Sequence changes in a computed minibinder for a Bacteroidota STAS/SEC14 domain-containing protein

The target is a STAS/SEC14 domain-containing protein from Bacteroidota.

Target sequence: MSTLKSNYIILKEHHLIIECHSGNLDLESYITFIKSMVLDPLFSTNMNYLIDLSHVVITASIDDITKYNAFSEENFKAERKRRVALVTNSPNQMVFATLFKNSNTQKLKEVEIFSTKERALAWLNNNIDKEEIFDILAHLQESYQNK

Starting binder sequence, 65 residues: ERERLTREFRRVMREYERRDLSGFPDARALEFLFRDIQRLFDRGNYKLAVRLLKTLIDIIEGALE

The two are predicted to dock like this:
Amino acid sequence: MSTLKSNYIILKEHHLIIECHSGNLDLESYITFIKSMVLDPLFSTNMNYLIDLSHVVITASIDDITKYNAFSEENFKAERKRRVALVTNSPNQMVFATLFKNSNTQKLKEVEIFSTKERALAWLNNNIDKEEIFDILAHLQESYQNK
Amino acid sequence: ERERLTREFRRVMREYERRDLSGFPDARALEFLFRDIQRLFDRGNYKLAVRLLKTLIDIIEGALE
């Protein structure tokens, strides 16, 4: 349907990266996004992630998962335990996210799937005000939707 | 060992094929993912293929509880 649109913010004081995406999620588009994000001076490989997938259409394959895992291991090895929270809304998103979680080969990386941002934030064990996070997500979504 | 993983994959595949997917919201997507898992197995990625096929069964069982 539509090309993947992505936005992110790095909250360095909270060791958290928030990503939001909409449109078709395929391997090439996601890798392009990652390559852009890692050039941000605030980026670090030891960050936790809240990744909002609730607005994407999954077009990536399981084969793409293995390619992404190899790319991630080669380029983004974590030195400390990090958590990746995936927020999903539809069964298709949840199935794909669960397969992604169970394909993980990095021992220091922990992946979990949530149906709400609130539960994802709780699992990430951060001290960010929930109202602040929701405001941030609204801004990120408004930003890429206005393009 | 390869022989044990092949027996395990075939056992899990038989369990998957017995599931009634008509109640799952997007059964066609599950069929696509199942074929992808079979390709992983055919390419020699036996442990991952078995793990992901078991994951698929668990997802289906969770949805039908």

The structures were all computed, and the effect of each sequence change was likewise inferred from how a structure prediction model rated the interface, not measured in a laboratory.

The first candidate carried three substitutions in the binder: I37W and L40E in its second helix, and I59A in its third. The baseline here was the starting design, whose placement on the target was not predicted reliably, so what Ile37, Leu40 and Ile59 touched is unknown. The candidate ranked worse than the baseline, which was kept. Its own placement was equally uncertain, so no contacts explain the result. The edits put a bulky aromatic, a negative charge and a much smaller side chain where greasy residues had been, and their effects cannot be separated.

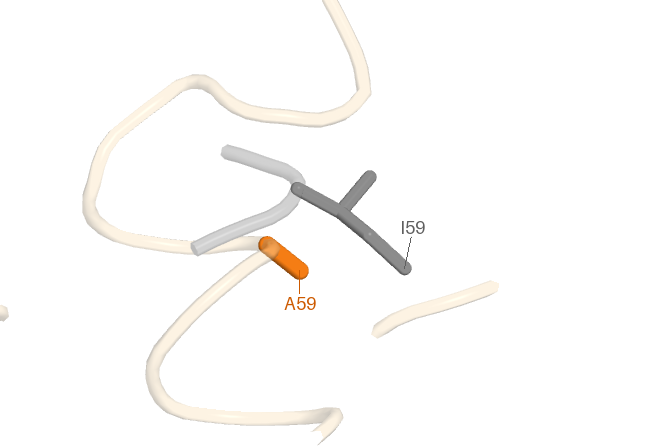
Close-up of I59A, with the old side chain in gray and the new one in orange; the old binder is laid onto the new pose, and no target residue (these would be blue) is close enough to be drawn. Here and below, any dashes link polar atoms that lie close in one sampled model; the text counts only contacts that most of the models share.

The next candidate had a single substitution, L52R, in the third helix of the starting design. Leu52 had no dependable contacts to report. Predicted binding was reduced, and the baseline stayed as it was. Arg52 could not be placed with confidence either. A plausible reason is that a long, charged side chain replaced a greasy one that was better suited to a buried position.

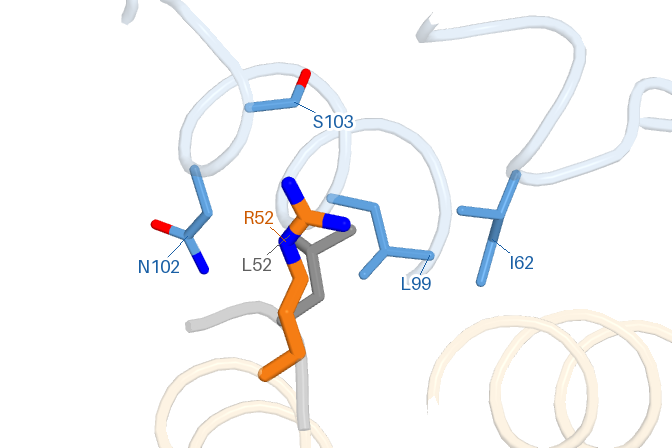
Close-up of L52R, with target residues Ile62, Leu99, Asn102 and Ser103.

L30S came next, again on the starting design and in the second helix. What Leu30 did at the interface was not resolved. The calculation disfavored the change, so Leu30 was retained. With no trustworthy contacts for Ser30, the reason can only be inferred: serine is smaller and more polar than leucine, and offers less greasy surface, whether to the target or to the binder's own core.

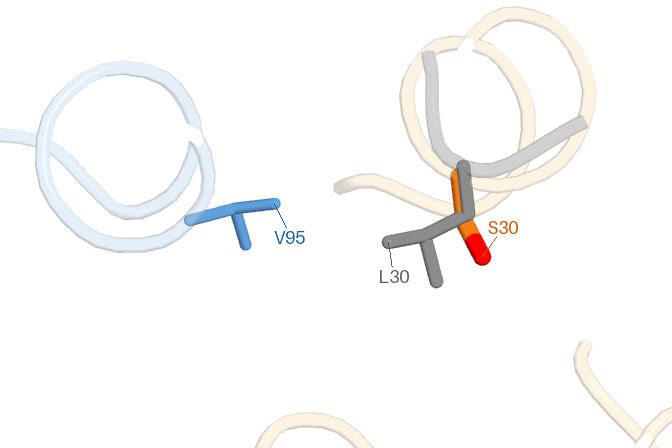
Close-up of L30S, with target residue Val95.

Another candidate combined L30Y in the second helix with L52Y and I59L in the third. The starting design was still the baseline, and the contacts of all three old residues remained undetermined. Computed binding went down, and none of the three was carried forward. The new side chains had no reliable placement. Two of the edits add a ring and a polar hydroxyl, while the third merely reshapes a greasy side chain, but the result belongs to the group.

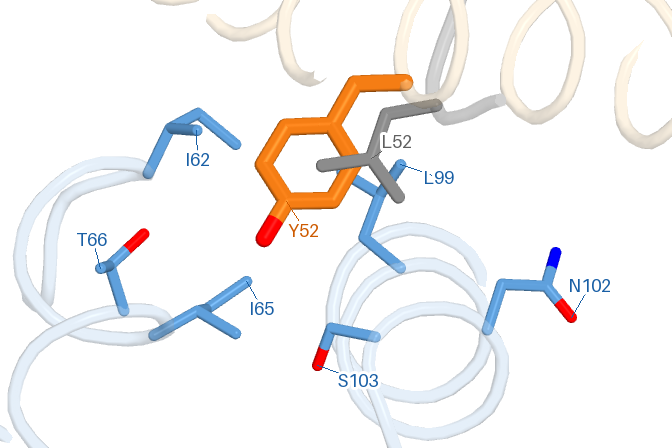
Close-up of L52Y, with target residues Ile62, Ile65, Thr66, Leu99, Asn102 and Ser103.

Three substitutions were then made together on the starting design: P25E in the loop before the second helix, and L52W and L56E in the third helix. None of the old residues had contacts that could be trusted. The candidate was less likely to bind, by the model, and was set aside. The new residues could not be positioned dependably. Two negative charges and a large aromatic arrived at once, so the drop cannot be assigned to any one of them.

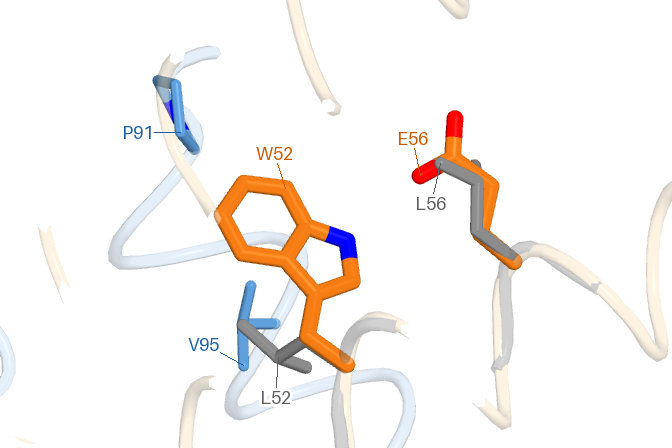
Close-up of L52W and L56E, the old binder laid onto the new pose, with target residues Pro91 and Val95.

R51P changed one residue in the third helix of the starting design. Any contact made by Arg51 was unknown at this stage. The candidate ranked worse, leaving the baseline unchanged. Pro51 had no reliable contacts, but proline is a poor fit inside a helix, and this substitution also removes a positive charge. Disruption of the helix is the likelier explanation.

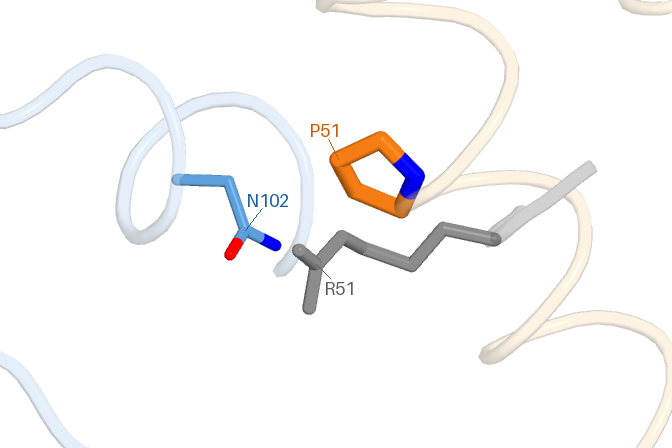
Close-up of R51P, the old binder laid onto the new pose, with target residue Asn102.

In the following candidate, I59N altered the third helix of the starting design near its end. Ile59 had no well-defined partner on the target. Predicted binding was again reduced, and Ile59 stayed. The position of Asn59 was uncertain too. The likely cause is the exchange of a greasy side chain for a polar one.

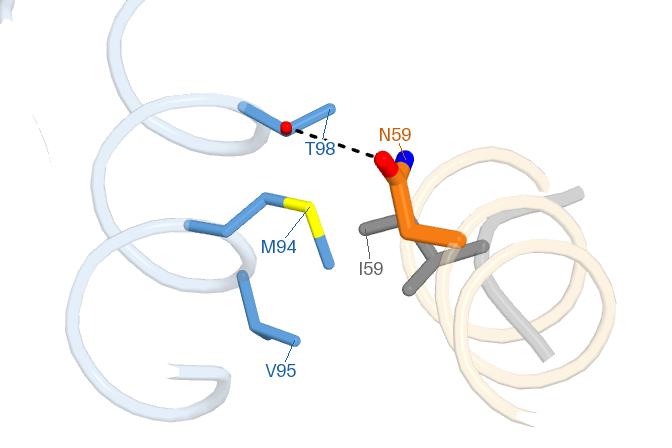
Close-up of I59N, with target residues Met94, Val95 and Thr98.

L56I was a gentler substitution, also in the third helix of the starting design. Leu56 had no established role at the interface. Even so, the calculation disfavored isoleucine, and leucine was kept. The contacts do not explain this, since neither version was placed reliably. The two side chains are equally greasy and differ only in shape, so packing is a possible but unproven reason.

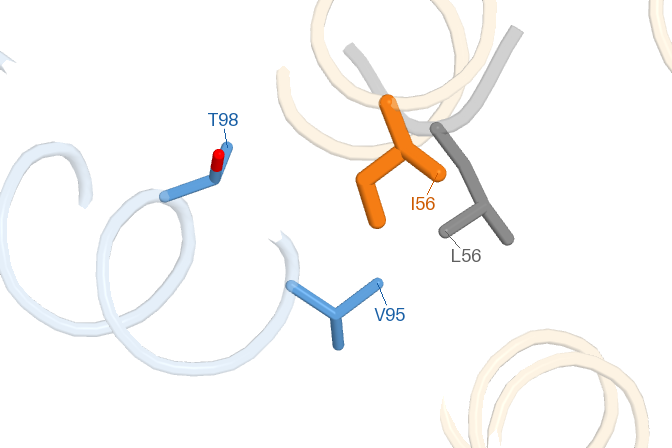
Close-up of L56I, the old binder laid onto the new pose, with target residues Val95 and Thr98.

A29L enlarged a small side chain in the second helix of the starting design. Ala29 had no contacts that could be read with confidence. This candidate was favored by the calculation and became the new baseline, carrying A29L forward. Its placement on the target was now clear enough to interpret: Leu29 lay against the target's Asn92 and Val95. The extra greasy surface probably gave the helix a better hold there.

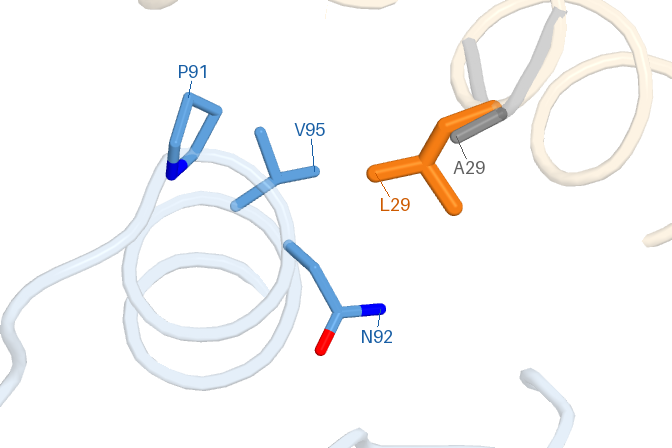
Close-up of A29L, with target residues Pro91, Asn92 and Val95.

L33F was tried on that baseline, one helical turn further along. Leu33 packed against the target's Ile62 and Leu99. Computed binding went up, and L33F joined A29L in the baseline. Phe33 kept both contacts and added Val95 and Phe96. The larger aromatic side chain likely covers more of this greasy patch.

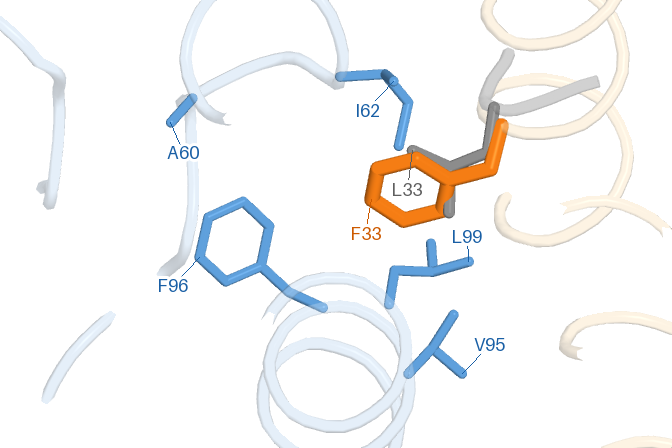
Close-up of L33F, with target residues Ala60, Ile62, Val95, Phe96 and Leu99.

P25I returned to the loop ahead of the second helix. In the baseline, Pro25 rested against the target's Pro91. The candidate was more likely to bind, by the model, and P25I was carried forward. Ile25 kept Pro91 and also reached Val95. Elsewhere, the binder's Phe24 now met Pro91, the backbone of Asp26 hydrogen-bonded to Asn92, and the side chain of Arg51 hydrogen-bonded to the backbone of Asn102. Some contacts were lost: Leu29 with Val95, Leu52 with Ile62, and Ile59 with Met94. A greasy side chain that reaches further across the target is a reasonable explanation for the net gain.

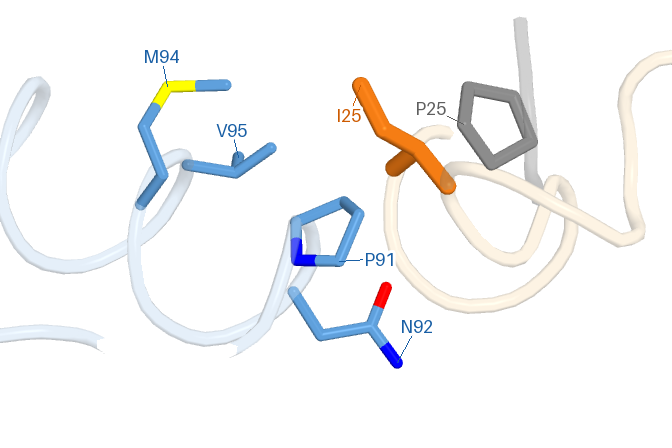
Close-up of P25I, with target residues Pro91, Asn92, Met94 and Val95.

I59L was then tested alone on the new baseline, where Ile59 touched the target's Val95 and Thr98. Predicted binding was essentially unchanged, and the baseline kept isoleucine. Leu59 held both contacts and added Met94. The similar size and greasiness of the two side chains probably account for the near tie.

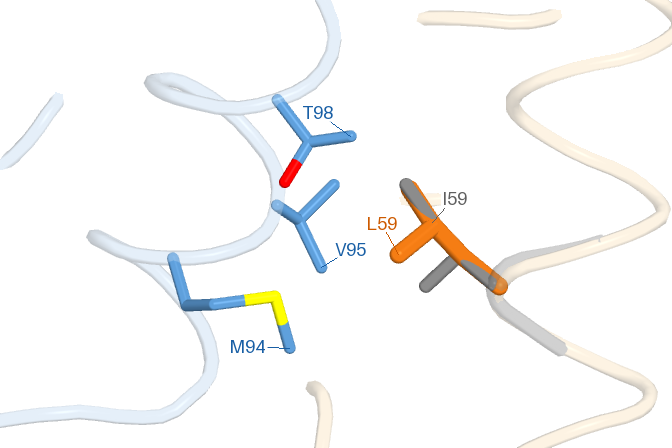
Close-up of I59L, with target residues Met94, Val95 and Thr98.

Another candidate joined D26N in the loop with F33W and D36Q in the second helix. In the baseline, the backbone of Asp26 hydrogen-bonded to Asn92, and Phe33 packed on Ile62, Val95, Phe96 and Leu99. Asp36 lay against Ile62 and hydrogen-bonded to its backbone. The candidate ranked worse, and all three old residues stayed. Trp33 kept every contact of Phe33 and gained a hydrogen bond to Asn92, while Gln36 preserved the contacts of Asp36. Asn26, however, lost the backbone hydrogen bond, and Phe32 lost Ser61, although Leu52 gained Ile62. The lost contacts may have mattered, but the three substitutions cannot be told apart.

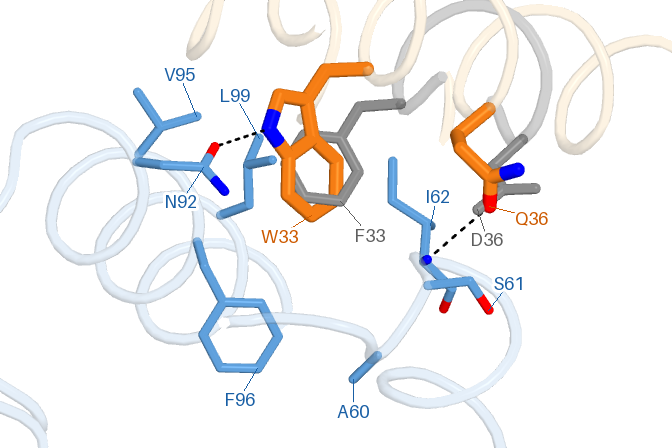
Close-up of F33W and D36Q, with target residues Ala60, Ser61, Ile62, Asn92, Val95, Phe96 and Leu99.

D26M in the loop, L30T in the second helix and L48Y in the third were tried together on the same baseline. There, the backbone of Asp26 hydrogen-bonded to Asn92, Leu30 made only marginal contact with Val95, and Leu48 packed on Ser103. Predicted binding was greatly reduced, and none of the edits was kept. The model no longer placed the binder reliably, so there are no new contacts to compare. The combination seems incompatible with the earlier arrangement, but which substitution did the most harm is unknown.

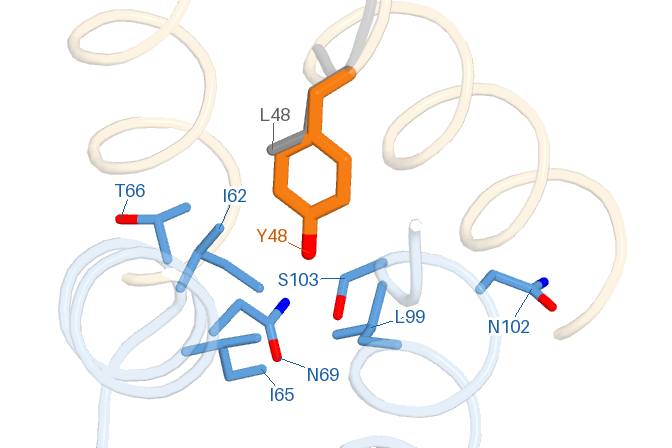
Close-up of L48Y, the variant laid onto the earlier design's pose, with target residues Ile62, Ile65, Thr66, Asn69, Leu99, Asn102 and Ser103.

F33T put a small, polar residue in place of Phe33, which in the baseline packed on Ile62, Val95, Phe96 and Leu99. The calculation disfavored it strongly, and Phe33 was retained. Thr33 touched only Ile62. Contacts beyond the edited site also went: Phe24 with Pro91, the backbone hydrogen bond from Asp26 to Asn92, and Phe32 with Ser61. Threonine is probably too small to fill the greasy patch that phenylalanine covers.

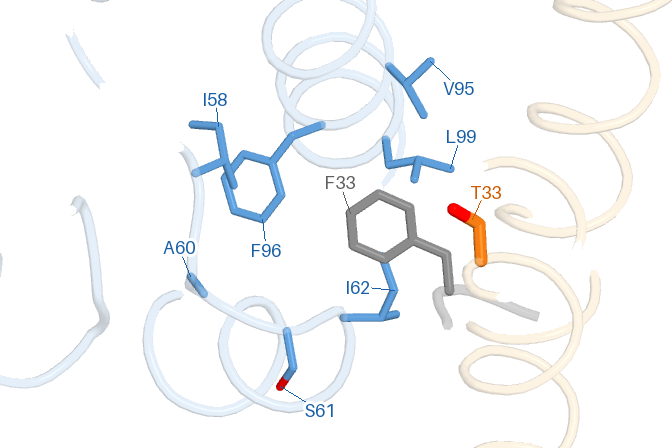
Close-up of F33T, with target residues Ile58, Ala60, Ser61, Ile62, Val95, Phe96 and Leu99.

A further candidate combined D36S and Q38N in the second helix with N45K in the loop that follows. In the baseline, Asp36 packed on Ile62 and hydrogen-bonded to its backbone, while Gln38 and Asn45 had no lasting contact with the target. The candidate ranked better, and all three substitutions entered the baseline. Ser36 kept the contacts with Ile62 and added hydrogen bonds to both the backbone and the side chain of the target's Asp63. Asn38 and Lys45 still touched nothing consistently. Elsewhere, Phe32 gained Ala60, Phe33 gained Ile58, and Arg39 formed a salt bridge with Asp63. Removing a negative charge close to Asp63 may have helped, though the effect of D36S was not isolated.

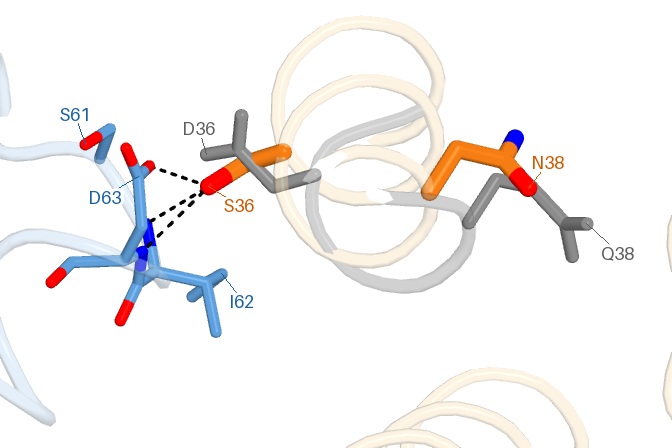
Close-up of D36S and Q38N, with target residues Ser61, Ile62 and Asp63.

That candidate is the overall best. It differs from the starting design by P25I, A29L, L33F, D36S, Q38N and N45K, and its predicted binding is far better.

Best binder sequence: ERERLTREFRRVMREYERRDLSGFIDARLLEFFFRSINRLFDRGKYKLAVRLLKTLIDIIEGALE

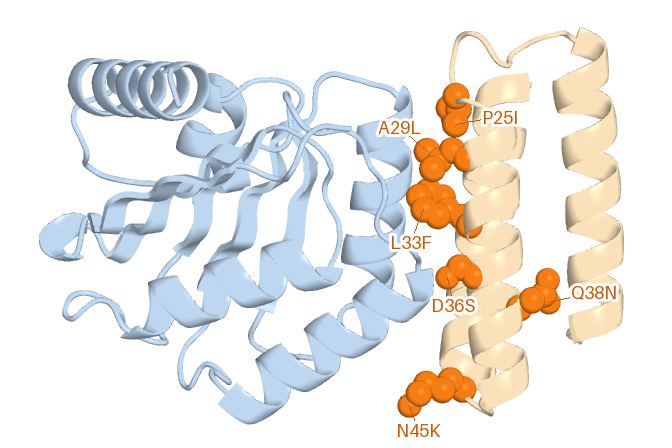
The whole final complex, with the target in pale blue, the binder in pale orange, and the side chains that differ from the start shown as orange spheres.

Taken together, the predictions favor a binder that presents a greasy face to this target. The center of that face is position 33, where phenylalanine covers Ile58, Ile62, Val95, Phe96 and Leu99. Leucine ranked below it and threonine far below, while tryptophan was tested only alongside other changes. Beside it, isoleucine at 25 and leucine at 29 are preferred to the smaller proline and alanine, and they meet Pro91, Val95 and Asn92. In the third helix, position 59 accepts isoleucine or leucine against Val95 and Thr98, but asparagine is disfavored. Leucine at 52, which packs on Leu99, Asn102 and Ser103, should not become arginine. Leucine is also the safer choice at 30 and 56, although their direct contacts do not show why.

Around the target's Asp63, the binder does well to offer hydrogen-bonding or positively charged side chains. Ser36, Arg39 and Arg43 fill that role in the best design, though neither arginine was varied and serine was tested only in company. Arg51, which hydrogen-bonds to the backbone of Asn102, should not be replaced by proline. Keeping Asp26, whose backbone hydrogen-bonds to Asn92, is prudent, but its replacements were never tried alone. The changes to avoid most clearly are polar or charged residues in the greasy face and proline within the third helix.